# Reshaping a minibinder for a DUF488 protein

The target is a DUF488 domain-containing protein from a Clostridiaceae bacterium.

Target sequence: MITTSYMANYRKFGNRTPVCIMRWKPKYFDGIYFSSLAPSSENLSSYKDGRISFGTFHDDMLKQLEVLNPREVLHQLEQLGSDIVLLCTCKDYEHCHRKIVADWLSKELNIEIKEL

Starting binder: GMSDAARETLDTMEREAEALGLSDDEIDELFEQFHEEYLYDPNYPSVEATLRNFLRFARRFAAERS

Computed backbone of the complex, before any changes:
Amino acid sequence: MITTSYMANYRKFGNRTPVCIMRWKPKYFDGIYFSSLAPSSENLSSYKDGRISFGTFHDDMLKQLEVLNPREVLHQLEQLGSDIVLLCTCKDYEHCHRKIVADWLSKELNIEIKEL
Amino acid sequence: GMSDAARETLDTMEREAEALGLSDDEIDELFEQFHEEYLYDPNYPSVEATLRNFLRFARRFAAERS
């Protein structure tokens, strides 16, 4: 089972395997880094600095994801644990790449991915 | 699951923020701001340095709200 969450919500992770899809994994956090699902540094900084809209960030993130095989991504995630939580730092799910990744996997694979 | 060391670091950050009187929503915002401002540096320092920097950042964050 795949879920999404953010770092501050760590008390709700339970026994799930944390998988970081943020651009810079904190060194204190020894969770698994899954960089192909993280935004590029350029896209992330452009969005956070206000140089591009979320719509542009979303479209750029989708271009990144479209070169991946969603079934292979699911297989790689399942090798990390039976229950996983995809993590970023941003609280606002509606304006976070983790929602873009979740929507992409859900649509391509016909699976349900919930935010914790 | 999450390692004991990572959980303890996060627990320490949360306890420090709670001690400053921050609400749950404010603690979430603090975590987001700290990680955005500080942890986008790929040369991230040790756990001890992280906790010192977090406390300094959290005190500033709390002072701005008083």

All structures and binding effects here were computed rather than measured, and reflect how a prediction model judged each interface.

## Leucine at 32, valine at 40

Leucine in place of Glu32, with valine in place of Tyr40, seemed to hurt predicted binding badly. In the binder's second helix, Glu32 had rested against the target's Cys90, and Tyr40 against its Trp24. The variant could not be placed reliably on the target, so the starting design remained the incumbent.

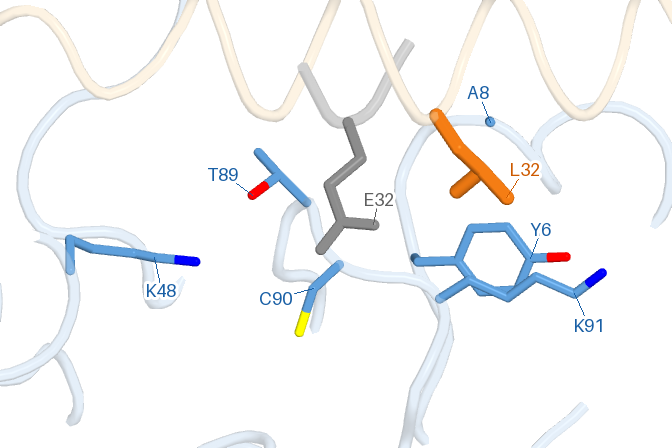
Leucine in place of Glu32 near target Cys90 and Lys91, with the old side chain gray, the new one orange and target residues blue. Throughout, dashed lines are the polar contacts of just the one model drawn; some don't hold up in repeat predictions, and the text doesn't count them.

## Valine at 28, tryptophan at 35

With valine in place of Asp28 and tryptophan in place of His35, the modelled hold was looser. Valine still touched target Tyr6 and Lys91, but lacked aspartate's hydrogen bond to the first and salt bridge to the second. Tryptophan reached target Met7 while losing histidine's hydrogen bond to target Tyr28. Extra packing apparently did not repay the lost polar contacts.

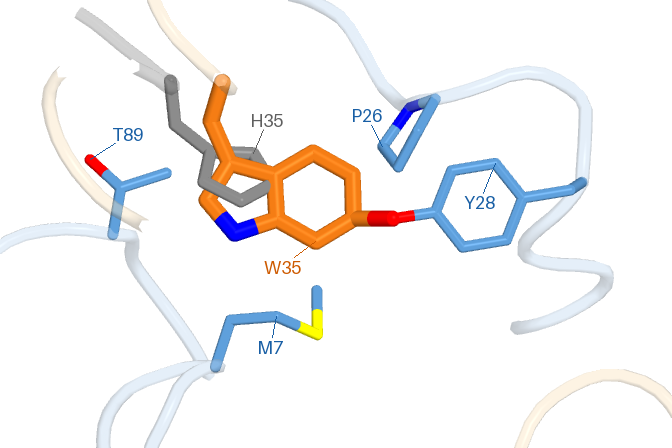
Tryptophan in place of His35, with target Met7, Pro26, Tyr28 and Thr89.

## Isoleucine at 2, valine at 35, tryptophan at 39

Isoleucine in place of Met2, valine in place of His35 and tryptophan in place of Leu39 strongly disfavored predicted binding. No dependable pose emerged. Met2 had lain against target Tyr10 and Phe29, while Leu39 only grazed target Trp24. Valine could not supply His35's hydrogen bond, though any of the three might have been responsible.

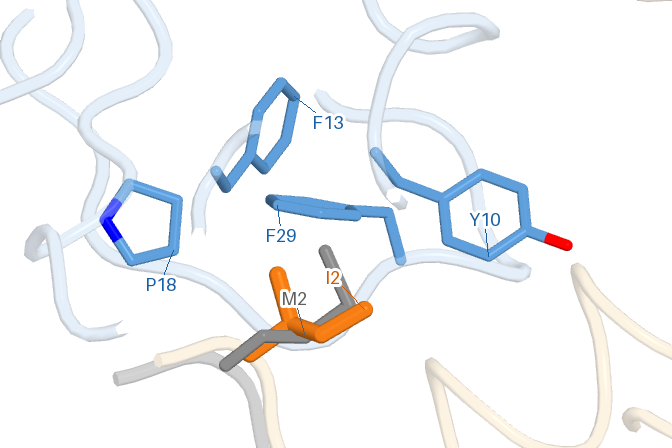
Isoleucine in place of Met2, with target Tyr10, Phe13, Pro18 and Phe29.

## Asparagine at 10, lysine at 40

Incorporating asparagine in place of Leu10 and lysine in place of Tyr40 was predicted to reduce affinity sharply. Leu10, in the binder's first helix, had nestled among target Tyr10, Tyr28 and Phe29. A polar amide probably suited that aromatic patch poorly, but the pose was too uncertain to separate this from lysine's effect beside target Trp24.

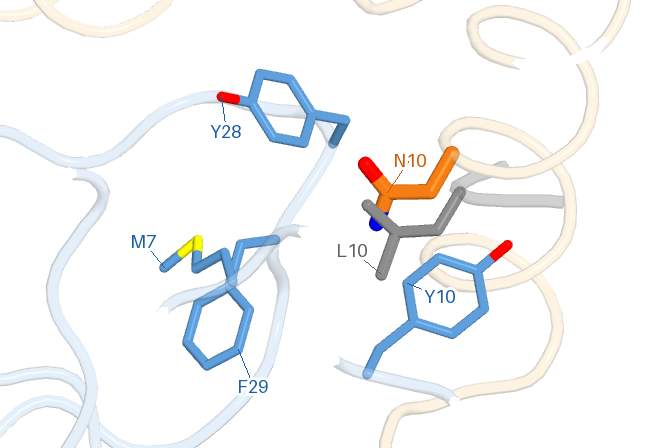
Asparagine in place of Leu10, with target Met7, Tyr10, Tyr28 and Phe29.

## Glutamate at 3, serine at 11, aspartate at 40

Glutamate in place of Ser3, serine in place of Asp11 and aspartate in place of Tyr40 weakened the computed interaction and left the binding geometry unresolved. Ser3 had hydrogen-bonded to target Asp30, which a glutamate might repel. Asp11 had bonded to target Tyr10 and paired with target Arg11, a salt bridge serine cannot make.

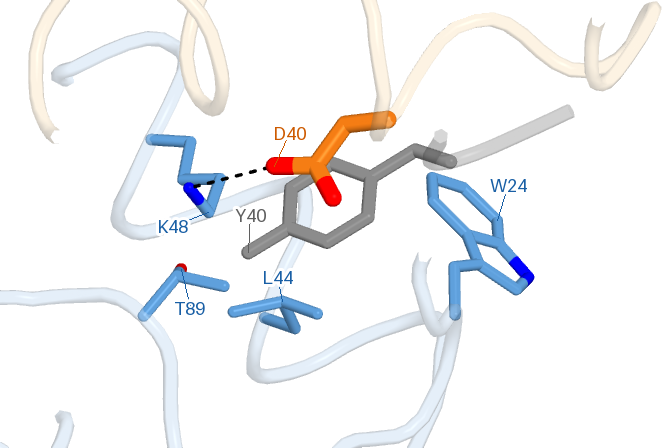
Aspartate in place of Tyr40, with target Trp24, Leu44, Lys48 and Thr89.

## Tryptophan at 1 and 28

For tryptophan in place of both Gly1 and Asp28, the predicted verdict was severely detrimental, with no convincing pose. The terminal glycine had hardly met the target. Asp28 had engaged target Tyr6 and Lys91, so exchanging its small, charged group for a bulky ring was the likelier problem.

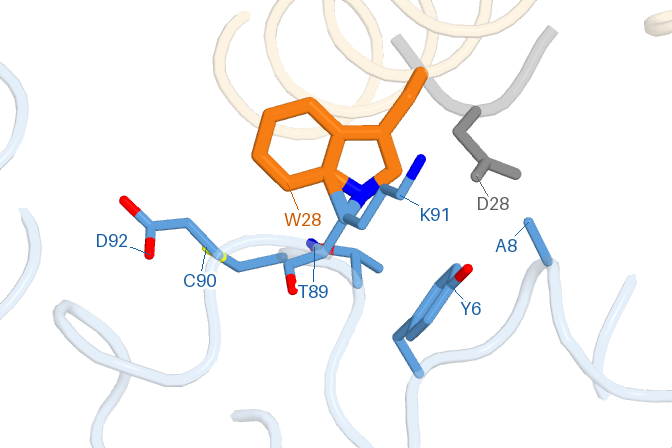
Tryptophan in place of Asp28, with target Tyr6, Cys90 and Lys91.

## Lysine at 7, leucine at 14, histidine at 39

Lysine in place of Arg7, leucine in place of Glu14 and histidine in place of Leu39 seemed to matter little for predicted binding. Leucine traded glutamate's bonds to target Tyr10 and Arg11 for packing on Arg11. Lysine and histidine made firmer contact with target Tyr10 and Trp24, respectively. Gains and losses may have cancelled, and the incumbent stayed.

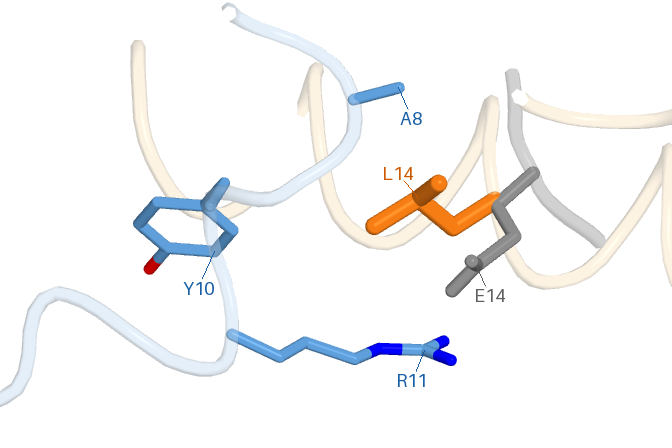
Leucine in place of Glu14, with target Ala8, Tyr10 and Arg11.

## Proline at 10, arginine at 13, glutamate at 28

Proline in place of Leu10, arginine in place of Met13 and glutamate in place of Asp28 made the modelled hold far looser, leaving no trustworthy pose. Leu10 and Met13 had both covered target Tyr28, and proline may also have disrupted their helix. Glutamate preserved Asp28's charge, but its own effect could not be distinguished.

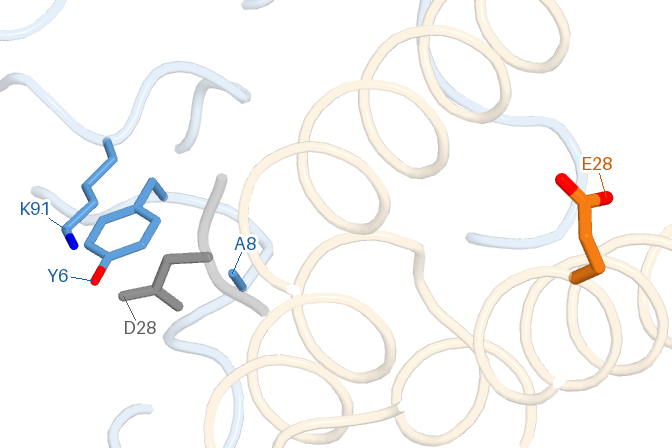
Glutamate in place of Asp28, laid onto the earlier design's pose, with target Tyr6, Ala8 and Lys91.

## Tyrosine at 2, methionine at 10, leucine at 40

Tyrosine in place of Met2, methionine in place of Leu10 and leucine in place of Tyr40 disfavored predicted binding. The binder docked differently. Its Tyr2 spread across the target's aromatic patch and bonded to the backbone of target Met7, but its Met10 kept only target Tyr10. Leu40 left target Trp24 for Met7, Ala8 and Tyr28. Attractive local contacts did not add up to a better interface.

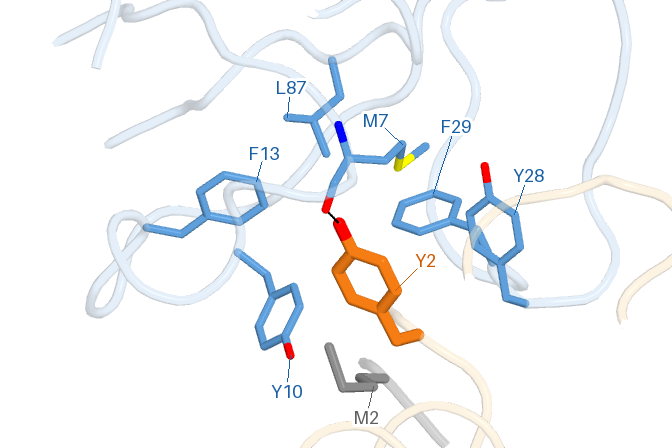
Tyrosine in place of Met2, with the old binder laid onto the new pose, beside target Met7, Tyr10, Phe13, Tyr28 and Phe29.

## Tryptophan at 3, alanine at 11, asparagine at 28

Introducing tryptophan in place of Ser3, alanine in place of Asp11 and asparagine in place of Asp28 left expected affinity about the same. The pose shifted, and salt bridges to target Arg11 and Lys91 disappeared. Tryptophan gave up serine's bond to target Asp30 but packed against target Tyr10, Phe13 and Pro18, perhaps compensating. The incumbent was retained.

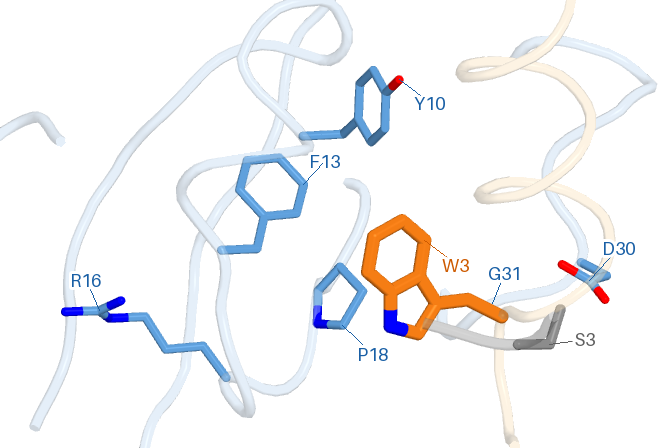
Tryptophan in place of Ser3, with target Tyr10, Phe13, Pro18 and Asp30.

## Lysine at 9, leucine at 32

Lysine in place of Thr9, with leucine in place of Glu32, greatly weakened the computed interaction. Thr9 had touched target Tyr28, and Glu32 target Cys90. Both variants containing Leu32 had now lacked a credible pose, suggesting that a polar residue belonged there, although leucine was never tested alone.

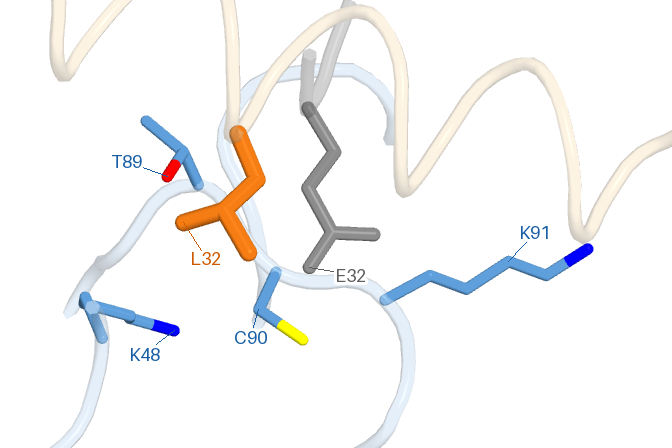
Leucine in place of Glu32, with target Lys48, Thr89, Cys90 and Lys91.

## Arginine at 3, alanine at 11, glycine at 39

The variant with arginine in place of Ser3, alanine in place of Asp11 and glycine in place of Leu39 was predicted to be highly detrimental. It could not be docked with confidence. Ala11 had already been tolerated in other company, so suspicion fell on the long arginine near target Asp30, or on glycine destabilizing the second helix.

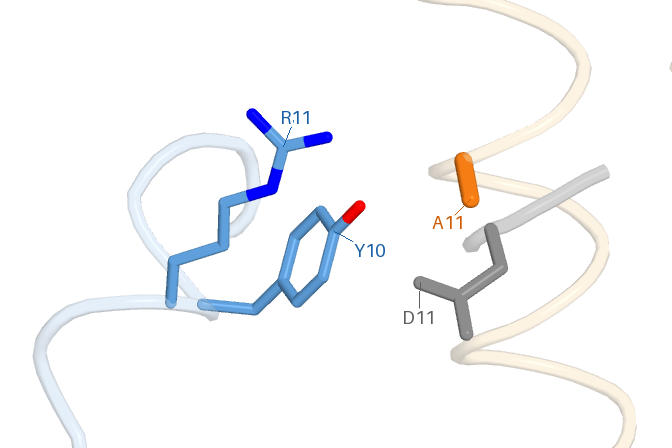
Alanine in place of Asp11, with target Tyr10 and Arg11.

## Isoleucine at 31, arginine at 40

Isoleucine in place of Phe31, with arginine in place of Tyr40, seemed to help predicted binding, and this variant became the incumbent. Isoleucine kept phenylalanine's contact with target Ala8. Arginine packed on target Trp24, as tyrosine had, and added a salt bridge to target Asp49. Its long chain and flat, charged tip plausibly suited both partners, whereas the earlier lysine variant had fared badly, albeit alongside Asn10. Binder Glu32 also gained a bond to the backbone of target Lys91.

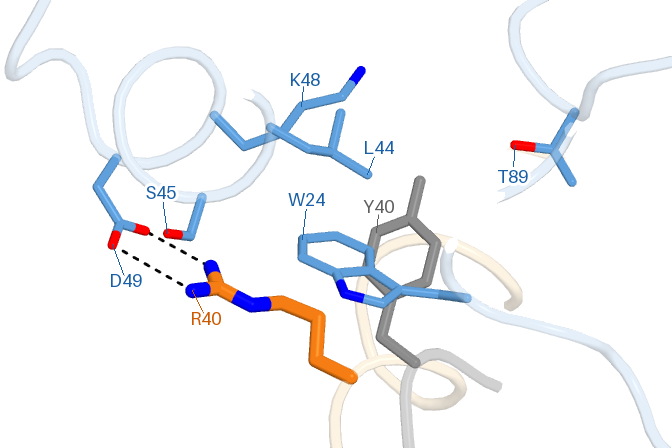
Arginine in place of Tyr40, with target Trp24, Ser45 and Asp49.

## Threonine at 6, phenylalanine at 31, aspartate at 50

Threonine in place of Ala6, phenylalanine in place of Ile31 and aspartate in place of Thr50 tightened the modelled hold, and all three were carried forward. The residues previously at 6 and 50 had only brushed the target. Now Thr6 hydrogen-bonded to the backbone of target Tyr28 and Asp30 and to the Asp30 side chain. From the third helix, Asp50 bonded to the backbone of target Lys27 and Tyr28. These short polar groups appeared well matched to the loop's exposed backbone. The restored Phe31 still met target Ala8.

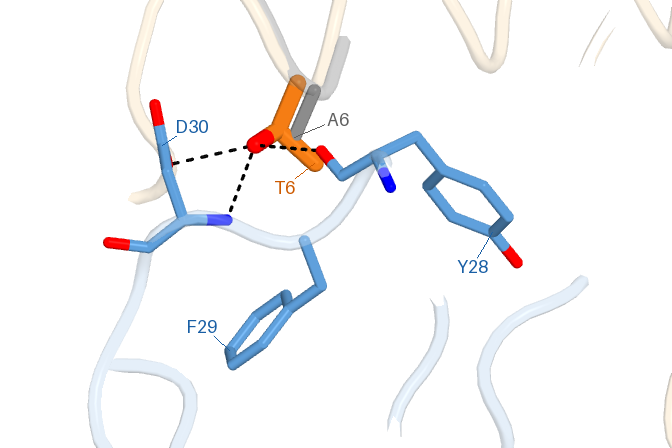
Threonine in place of Ala6, with target Tyr28, Phe29 and Asp30.

## Tyrosine at 14 and 35, threonine at 50

Tyrosine in place of both Glu14 and His35, with threonine in place of Asp50, favored predicted binding and gave a new incumbent. Tyr14 exchanged the salt bridge to target Arg11 for a hydrogen bond. Tyr35 dropped histidine's bond to target Tyr28, but packed among target Met22, Trp24, Pro26 and Thr89 and bonded to the Trp24 backbone. Tyrosine thus offered bulk and a hydrogen bond where tryptophan had offered only bulk. Since Thr50 lost aspartate's backbone bonds, the tyrosines probably drove the gain.

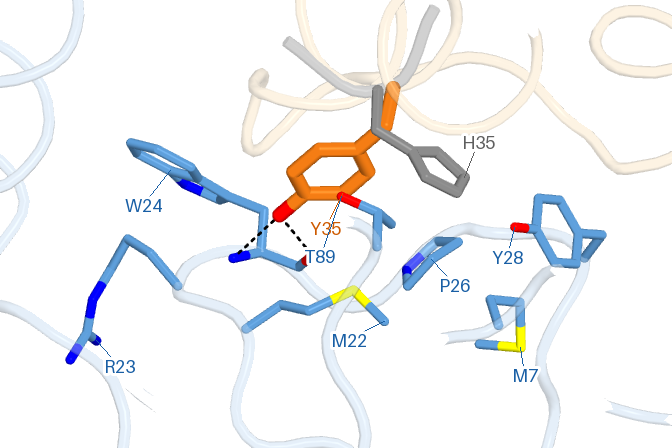
Tyrosine in place of His35, with target Met22, Trp24, Pro26 and Thr89.

## Isoleucine at 6, methionine at 11, aspartate at 40

Incorporating isoleucine in place of Thr6, methionine in place of Asp11 and aspartate in place of Arg40 was expected to cut affinity steeply. No reliable pose remained, and the incumbent stood. Isoleucine lacked the hydroxyl that could bond to the target's loop, and methionine lacked aspartate's polar grip on target Tyr10. Asp40 may also have been repelled by target Asp49.

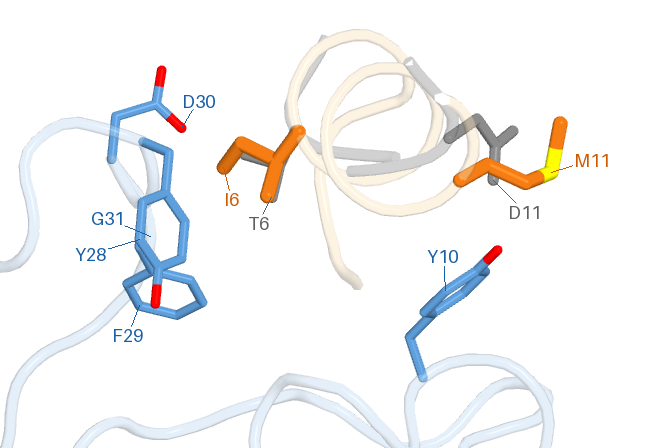
Isoleucine in place of Thr6 and methionine in place of Asp11, with target Tyr10, Tyr28, Phe29 and Asp30.

## Aspartate at 44 and 50

Aspartate in place of both Tyr44 and Thr50 strengthened the computed interaction, and both substitutions were kept. Tyr44, in a binder loop, had leaned on target Lys27, whereas Asp44 made no lasting contact. Asp50 recovered the backbone bonds to target Lys27 and Tyr28, making it the likelier contributor. Elsewhere, binder Tyr35 gained a bond to the backbone of target Arg23, while binder Asp28 lost its bond to target Tyr6.

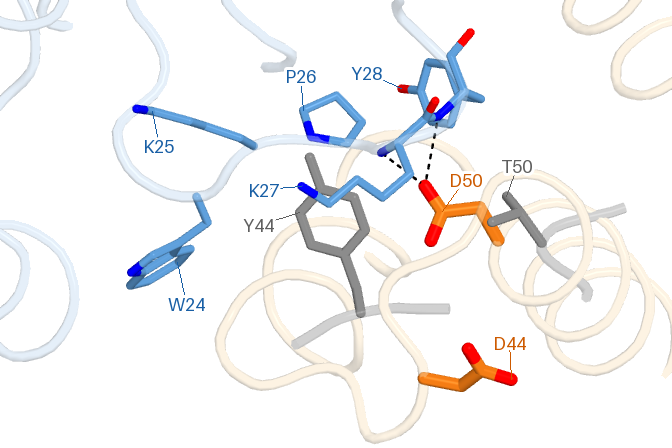
Aspartate in place of Thr50 and Tyr44, with target Pro26, Lys27 and Tyr28.

## The best design

That last variant was the best overall, with a confidently modelled interface and far better predicted binding than the start. It carried Thr6, Tyr14, Tyr35, Arg40, Asp44 and Asp50.

Final binder: GMSDATRETLDTMYREAEALGLSDDEIDELFEQFYEEYLRDPNDPSVEADLRNFLRFARRFAAERS

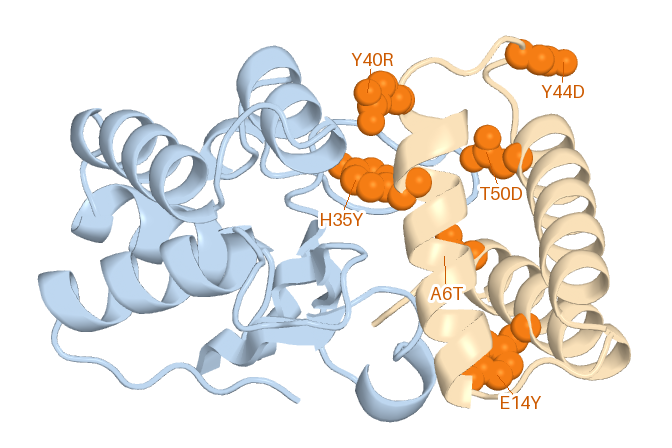
The final complex, with the target pale blue, the binder pale orange and side chains that differ from the start as orange spheres.

## What this target wants

The predictions favored a binder that hydrogen-bonded to the backbone of the target's loop from Arg23 to Asp30. Threonine at binder position 6, tyrosine at 35 and aspartate at 50 did that job. Between them, binder Leu10, Met13 and Phe34 covered target Tyr28, while Phe31 packed on target Met7 and Ala8.

Around this core, the models favored arginine at 40, lying on target Trp24 and pairing with target Asp49. Binder Asp25 and Asp28 paired with target Lys91, Glu32 bonded to its backbone, and Glu36 paired with target Lys48. Target Arg11 did not appear to need a salt bridge, and accepted tyrosine at binder position 14.

The predictions argued against asparagine or proline at 10, hydrophobic replacements at 28 or 32, aspartate at 40, and side chains at 6 or 35 that made no hydrogen bond. Every variant combined substitutions, so these preferences remain inferences about individual positions.